Engineer: The target is a globin, with this sequence: MAMLYDEVGGSEFFVRLVDCFYEGVVQDIVLWPLYPDHDDLAGARERLTLFLIQYWGGPTTYSDERGHPRLRQRHFPFAIGELERDRWMLHMQAAVDECATDPNIHAQLTEYMTNAAQHMINR

The starting minibinder is: PKKNFTDAELDAIYSELEKKYDAEGQRKYDALKAKGASGAELAKFELYWKFLKQVMIDNKLEEAQQ

Predicted structure:
Amino acid sequence: MAMLYDEVGGSEFFVRLVDCFYEGVVQDIVLWPLYPDHDDLAGARERLTLFLIQYWGGPTTYSDERGHPRLRQRHFPFAIGELERDRWMLHMQAAVDECATDPNIHAQLTEYMTNAAQHMINR
Amino acid sequence: PKKNFTDAELDAIYSELEKKYDAEGQRKYDALKAKGASGAELAKFELYWKFLKQVMIDNKLEEAQQ
């Protein structure tokens, strides 16, 4: 079965997706304050990009450098409620809409991102 | 009141849980295939299981730290 990573043309797609996402996040007064190091935007972009690449079947660079994702645990210090989930999805949906022109790819990414954002709610 | 696990301890727990859920996923996949599931249905199961595995491991790690 072909992996989505291969179907979208590899890492370059996820780099673009994450760049589009962060263009919204850095202007969002609900989300941006949650980020612990505003001077480390490049690091934040890289971590999310590598995670998505690995999740969808690309190279395992994320785990090689950071160990297992443990996403809820890594996000536990941050208050993430329905407002934060909605804002995260607002920007991620915009990025998916911009980057994923194939309807099947769009549907798969939208479903995953929606479920992942819901899973991260901790308050 | 969380227990203080090191990153190495959390990764070890994650690895054990991953092995368990991967084996369970494989058994469920094989059962679907034996019942005649289409390639599309099997692919949908793989995506479903991949996400569910992540959720189940996160939940178990939280339980272990409480």

Analyst: All structures and outcomes here are computed predictions, untested by experiment.

Engineer: The first mutant changes the binder's first helix: L to N at position 10 and Y to P at position 14. What happens?

Analyst: The pair is predicted to weaken binding greatly. In the starting design, our parent, L10 rests against the target's R70 and Q73, and Y14 against its H68 and R70. The mutant cannot be placed reliably. Lost nonpolar surface and a proline interrupting the helix's backbone hydrogen bonds could both contribute.

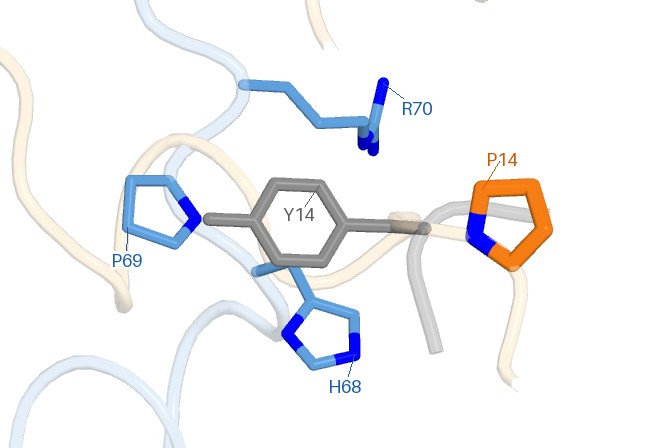
Y to P at position 14, overlaid on the parent's pose near target H68, P69 and R70, with the old side chain gray, the new one orange and target residues blue. In every panel, a dashed line is a polar contact in that particular model; the description keeps to bonds found in a majority of the models.

Engineer: What about A to L at position 43 and E to P at position 62, in the second helix?

Analyst: That comes out behind in the prediction. The parent's A43 touches target M1, and E62 forms a salt bridge with target R72. Proline cannot supply that charge, but the mutant's pose is uncertain, and leucine's share is unknown.

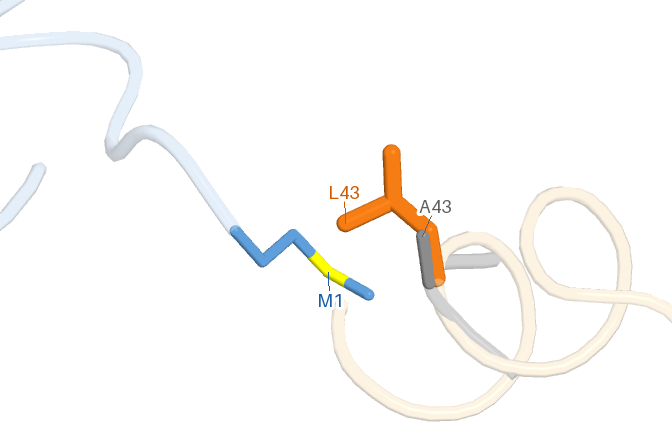
A to L at position 43, beside target M1.

Engineer: And F to L at position 51 alone?

Analyst: The modelled interaction gets much weaker. F51 lies against the target's Y112, N115 and A116, and with leucine no dependable pose emerges. Both side chains are hydrophobic, so this patch probably needs the ring's size or flat shape.

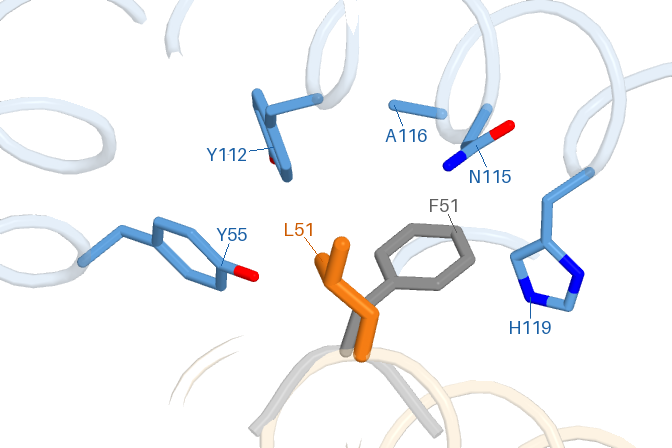
F to L at position 51, overlaid on the parent's pose near target Y55, Y112, N115, A116 and H119.

Engineer: How do D to L at position 58 and L to W at position 61 fare?

Analyst: They are computed to be highly unfavorable. D58 hydrogen-bonds to the target's H119 and to the backbone of its R72, while L61 leans on its R70. Leucine cannot make those bonds, and tryptophan may be too bulky, though the unresolved pose leaves either explanation open.

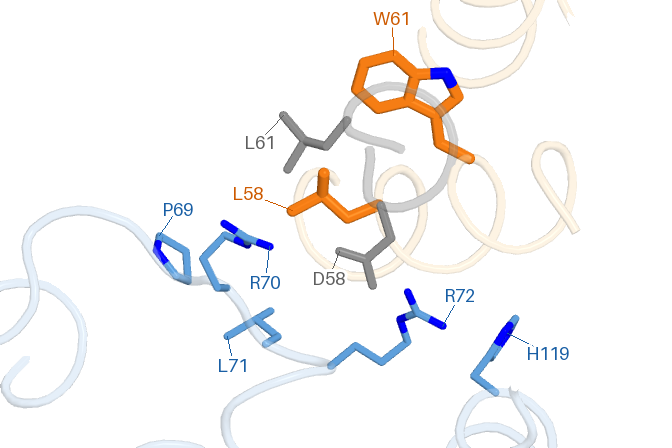
D to L at position 58 and L to W at position 61, with target P69, R70, L71, R72 and H119.

Engineer: What does N to Y at position 59 do?

Analyst: It is predicted to strengthen binding, and this mutant becomes the parent. Asparagine only grazes target H119, whereas tyrosine settles against both H119 and R72. An aromatic ring is a good partner for histidine and arginine, which plausibly outweighs the binder's L47 slipping away from target W56.

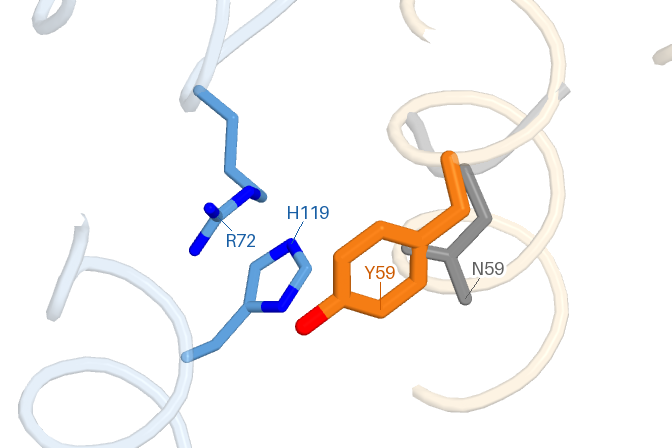
N to Y at position 59, with target R72 and H119.

Engineer: Next come L to M at position 61 and E to D at position 62.

Analyst: The mutant falls far behind in the prediction, with no trustworthy pose. The parent's L61 meets target R70, and E62 lies along target R72 in a salt bridge. Aspartate keeps the charge but has less reach, and methionine is more flexible than leucine, so the exact fit may matter at one or both sites.

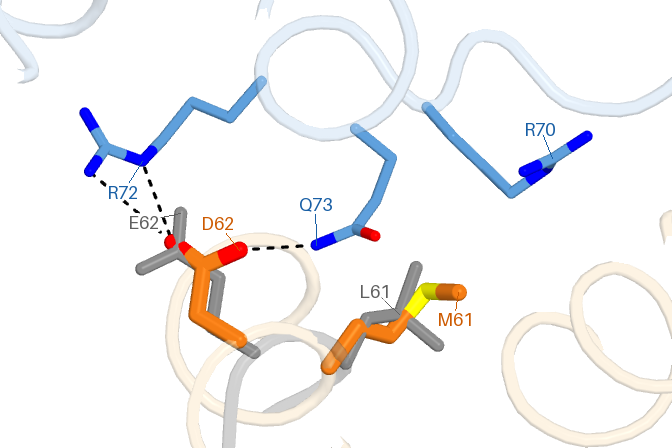
L to M at position 61 and E to D at position 62, near target R70, R72 and Q73.

Engineer: Take D to P at position 11 with E to V at position 46.

Analyst: That is computed to be strongly unfavorable, and the placement becomes uncertain. D11 hydrogen-bonds to the backbone of target H68 and pairs with the charge of target R70; E46 merely brushes target M1. I suspect the proline, which removes that acid and can distort the helix, but it is not tested alone.

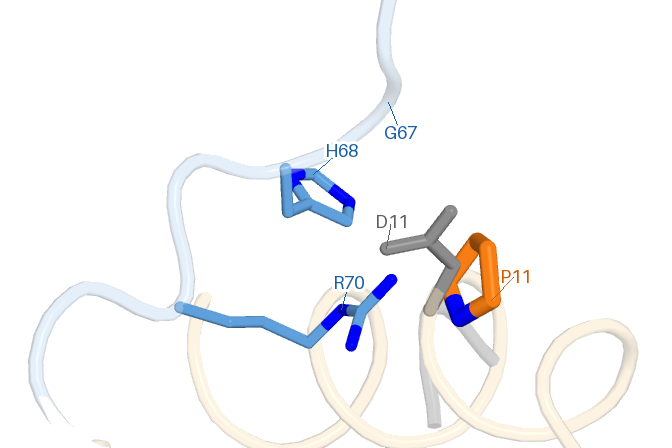
D to P at position 11, overlaid on the parent's pose near target G67, H68 and R70.

Engineer: What about L to E at position 10 and E to H at position 18?

Analyst: Predicted binding weakens sharply. L10 normally covers part of the target's R70 and Q73, while E18 hardly reaches its H68. An acid beside arginine might seem attractive, but no clear pose results. Position 10 may need nonpolar contact, although both of its replacements come with another mutation.

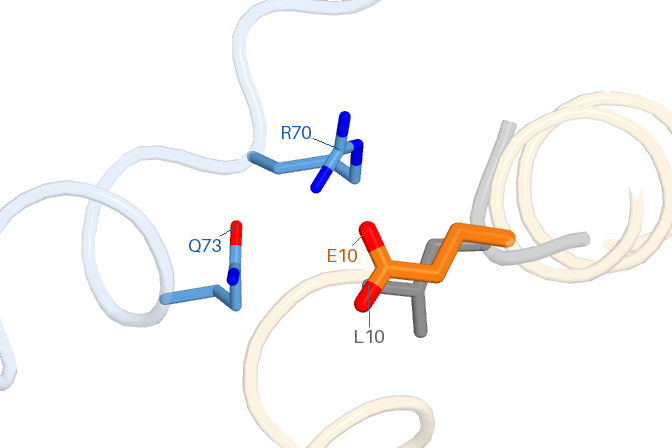
L to E at position 10, overlaid on the parent's pose near target R70 and Q73.

Engineer: And S to L at position 15 with E to W at position 62?

Analyst: Here the modelled interaction is far weaker. Leucine lacks the hydroxyl that lets S15 hydrogen-bond to target H68, and tryptophan lacks the charge that pairs E62 with target R72. Extra hydrophobic bulk apparently does not compensate, though the pose is too doubtful to show why.

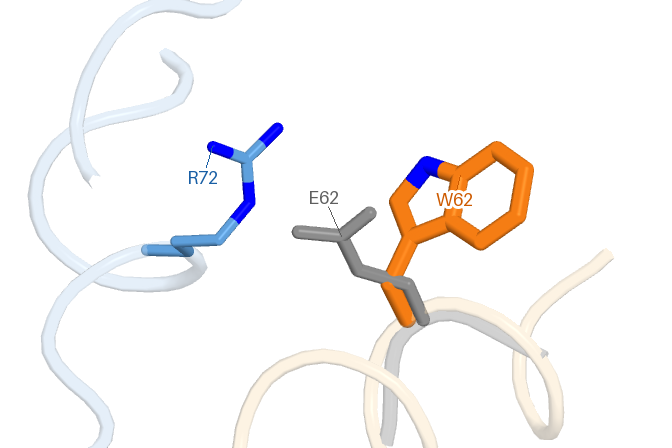
E to W at position 62, overlaid on the parent's pose beside target R72.

Engineer: Suppose we take D to G at position 7 and L to S at position 47.

Analyst: The combination comes out well behind in the prediction and has no settled pose. D7 forms a salt bridge with target R70, and L47 lightly touches target W56 and Q108. Glycine removes the charge and tends to loosen helices, while serine offers little to a tryptophan ring; either could matter.

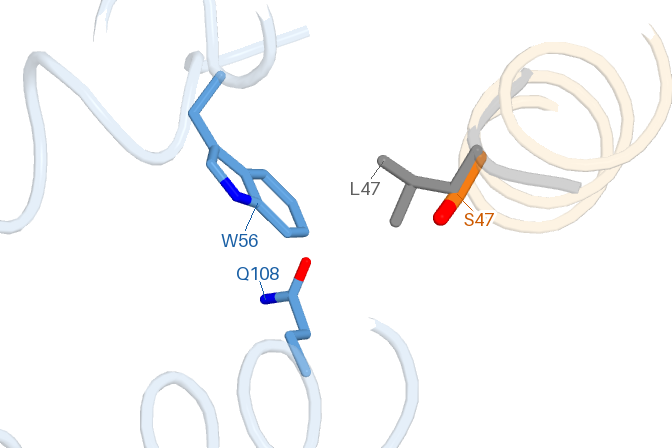
L to S at position 47, overlaid on the parent's pose near target W56 and Q108.

Engineer: What if D to G at position 7 comes with A to G at position 43?

Analyst: This is also predicted to weaken binding greatly. The salt bridge from position 7 to target R70 and the contact from position 43 to target M1 both fade to glancing touches. Missing side chains and a glycine in each helix probably leave less to hold the interface.

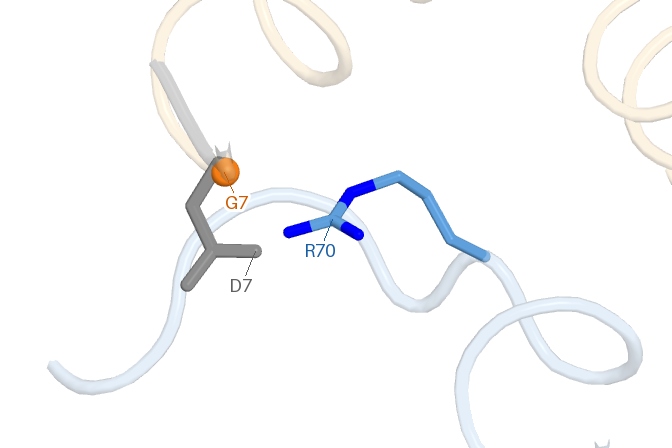
D to G at position 7, beside target R70.

Engineer: How about A to V at position 43 and L to F at position 47?

Analyst: The pair is computed to be unfavorable. Valine keeps the contact with target M1, and phenylalanine meets target W56 and Q108 more fully than leucine does. Those contacts don't explain the setback.

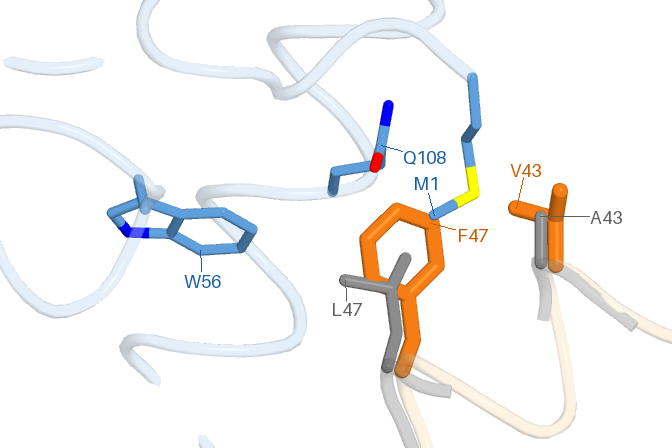
A to V at position 43 and L to F at position 47, with target M1, W56 and Q108.

Engineer: Now F to M at position 5, in a loop, and D to N at position 7.

Analyst: The modelled interaction gets stronger, so both mutations join Y59 in the parent. Neither residue at position 5 holds a steady contact with the target. N7 replaces the salt bridge to target R70 with a hydrogen bond and lies against that arginine. A neutral polar partner seems sufficient there, but the gain cannot be assigned to either mutation.

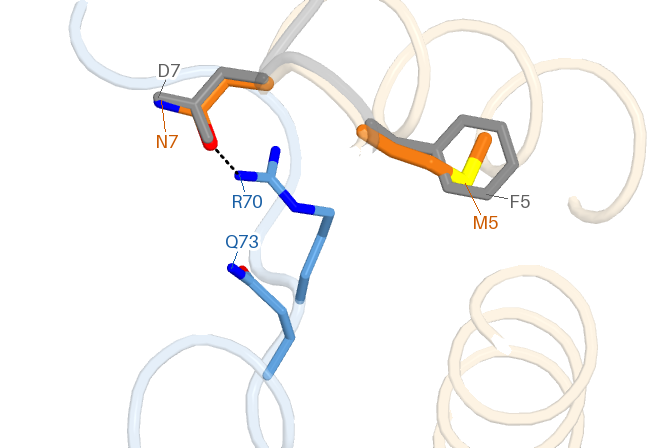
F to M at position 5 and D to N at position 7, with target R70 and Q73.

Engineer: What follows from L to H at position 47 and E to P at position 62?

Analyst: A large drop in predicted binding, and an unreliable pose. In this parent, L47 sits against target W56 and Q108, and E62 still pairs with target R72. Histidine makes the first site more polar and proline removes the acid from the second, so both are plausible causes.

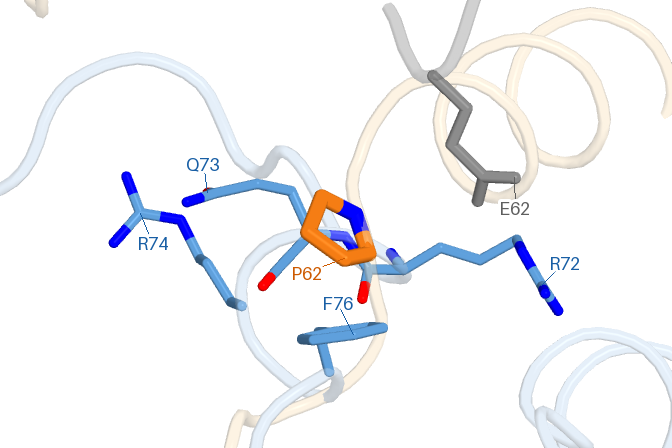
E to P at position 62, overlaid on the parent's pose near target R72, Q73, R74 and F76.

Engineer: And going back, Y to N at position 59?

Analyst: The reversal lands far behind in the prediction. Asparagine only skims the target's R72 and H119, where tyrosine fits closely, and the binder's N7 no longer lies against target R70. As a lone mutation, it supports the value of tyrosine in this parent too.

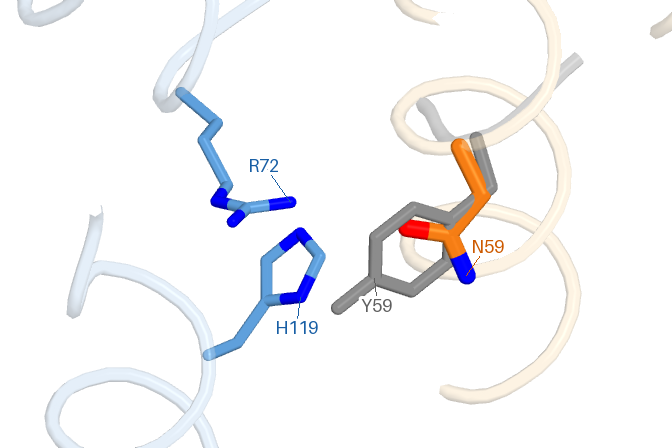
Y to N at position 59, with target R72 and H119.

Engineer: What does V to T at position 55 change?

Analyst: Predicted binding is about the same, and the parent stays. Threonine resembles valine in shape and keeps the contact with target H119. The binder's Y59 gains a hydrogen bond to H119, and its Q54 shifts from target L71 to target Y55. Its N7 and Y14 lose close contact with target R70 and P69, respectively. These changes may roughly cancel.

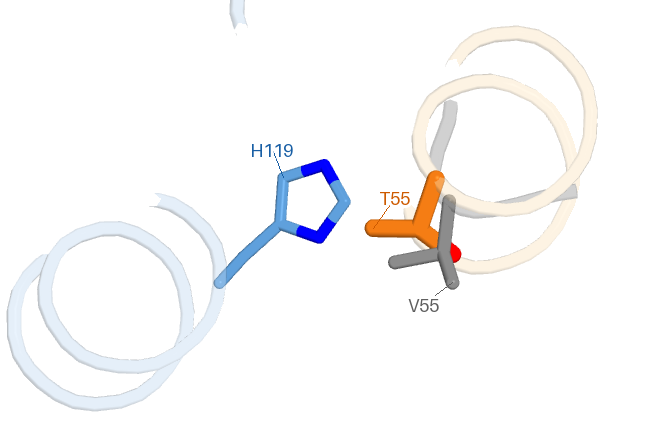
V to T at position 55, beside target H119.

Engineer: Consider V to L at position 55 with D to R at position 58.

Analyst: Together they are computed to be very unfavorable, with no convincing placement. The parent's V55 touches target H119, and D58 hydrogen-bonds to H119 and the backbone of target L71 and R72. Arginine probably cannot reproduce those bonds and may be repelled by R72, while leucine might crowd H119.

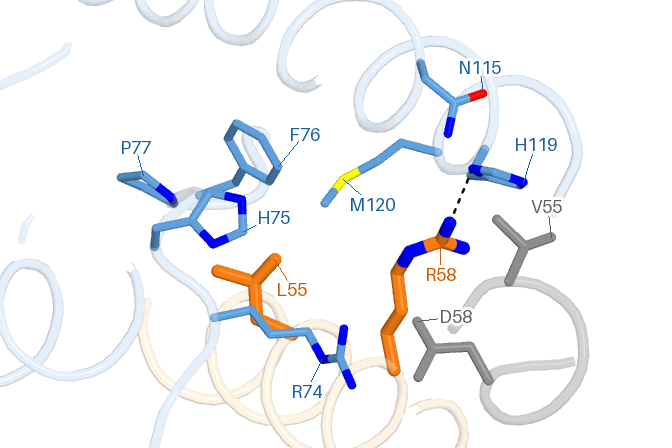
V to L at position 55 and D to R at position 58, with target R74, H75, F76, P77, N115, H119 and M120.

Engineer: What about A to R at position 43 and E to A at position 46?

Analyst: This mutant comes out ahead in the prediction and becomes the parent. Both positions keep touching target M1. R43 also forms a salt bridge with target E7 and hydrogen-bonds to target Q108 and the backbone of target A2. Its long, charged side chain reaches polar partners that alanine cannot, a likely advantage, though removing E46 may contribute too.

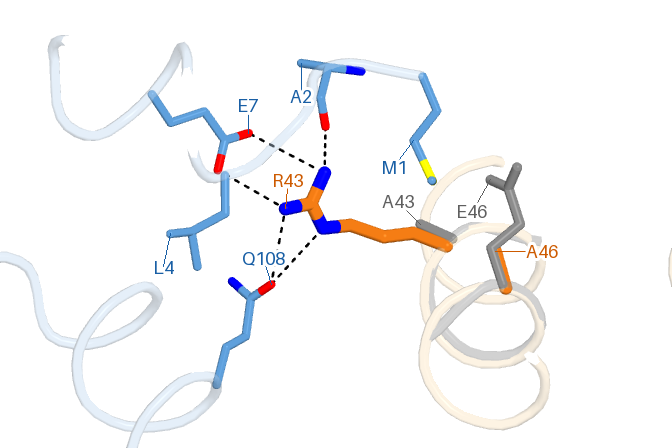
A to R at position 43 and E to A at position 46, with target M1, A2, L4, E7 and Q108.

Engineer: Which design is best overall?

Analyst: That last mutant, carrying M5, N7, R43, A46 and Y59. It is far ahead of the start in the prediction, with a confidently modelled interface. Its sequence is: PKKNMTNAELDAIYSELEKKYDAEGQRKYDALKAKGASGAELRKFALYWKFLKQVMIDYKLEEAQQ

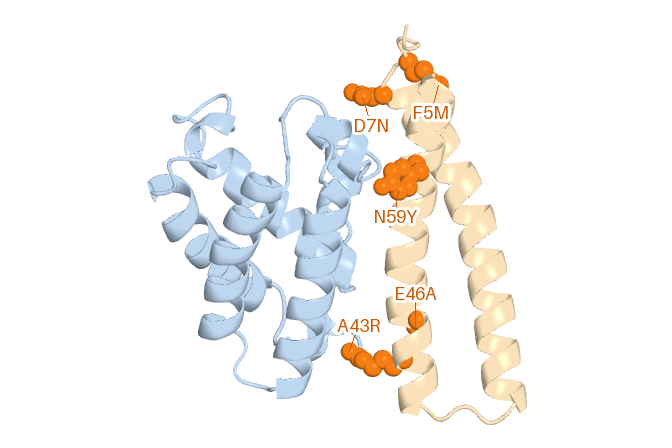
The final complex, with the target pale blue, the binder pale orange and side chains that differ from the start as orange spheres.

Engineer: So what does this target want from a binder?

Analyst: The predictions favor aromatic rings at two binder positions: F51 against the target's Y112, N115 and A116, and Y59 against its R72 and H119. Single mutations support both. Nearby, position 55 accepts valine or threonine.

The remaining preferences are less certain because they come from paired mutations. Around the target's H68 to R72 stretch, the predictions favor acids at binder positions 11, 58 and 62, hydrogen-bonding N7 and S15, and nonpolar contact from L10, Y14 and L61. Toward the target's N terminus they favor R43 with a small A46, alongside L47 against target W56 and Q108.

They argue against proline or glycine at these helical contact sites, against exchanging the binder's polar contacts for hydrophobic bulk, and against a positive charge at position 58. Even mild substitutions need care, since leucine at position 51 keeps the hydrophobic character yet is predicted to bind far more weakly.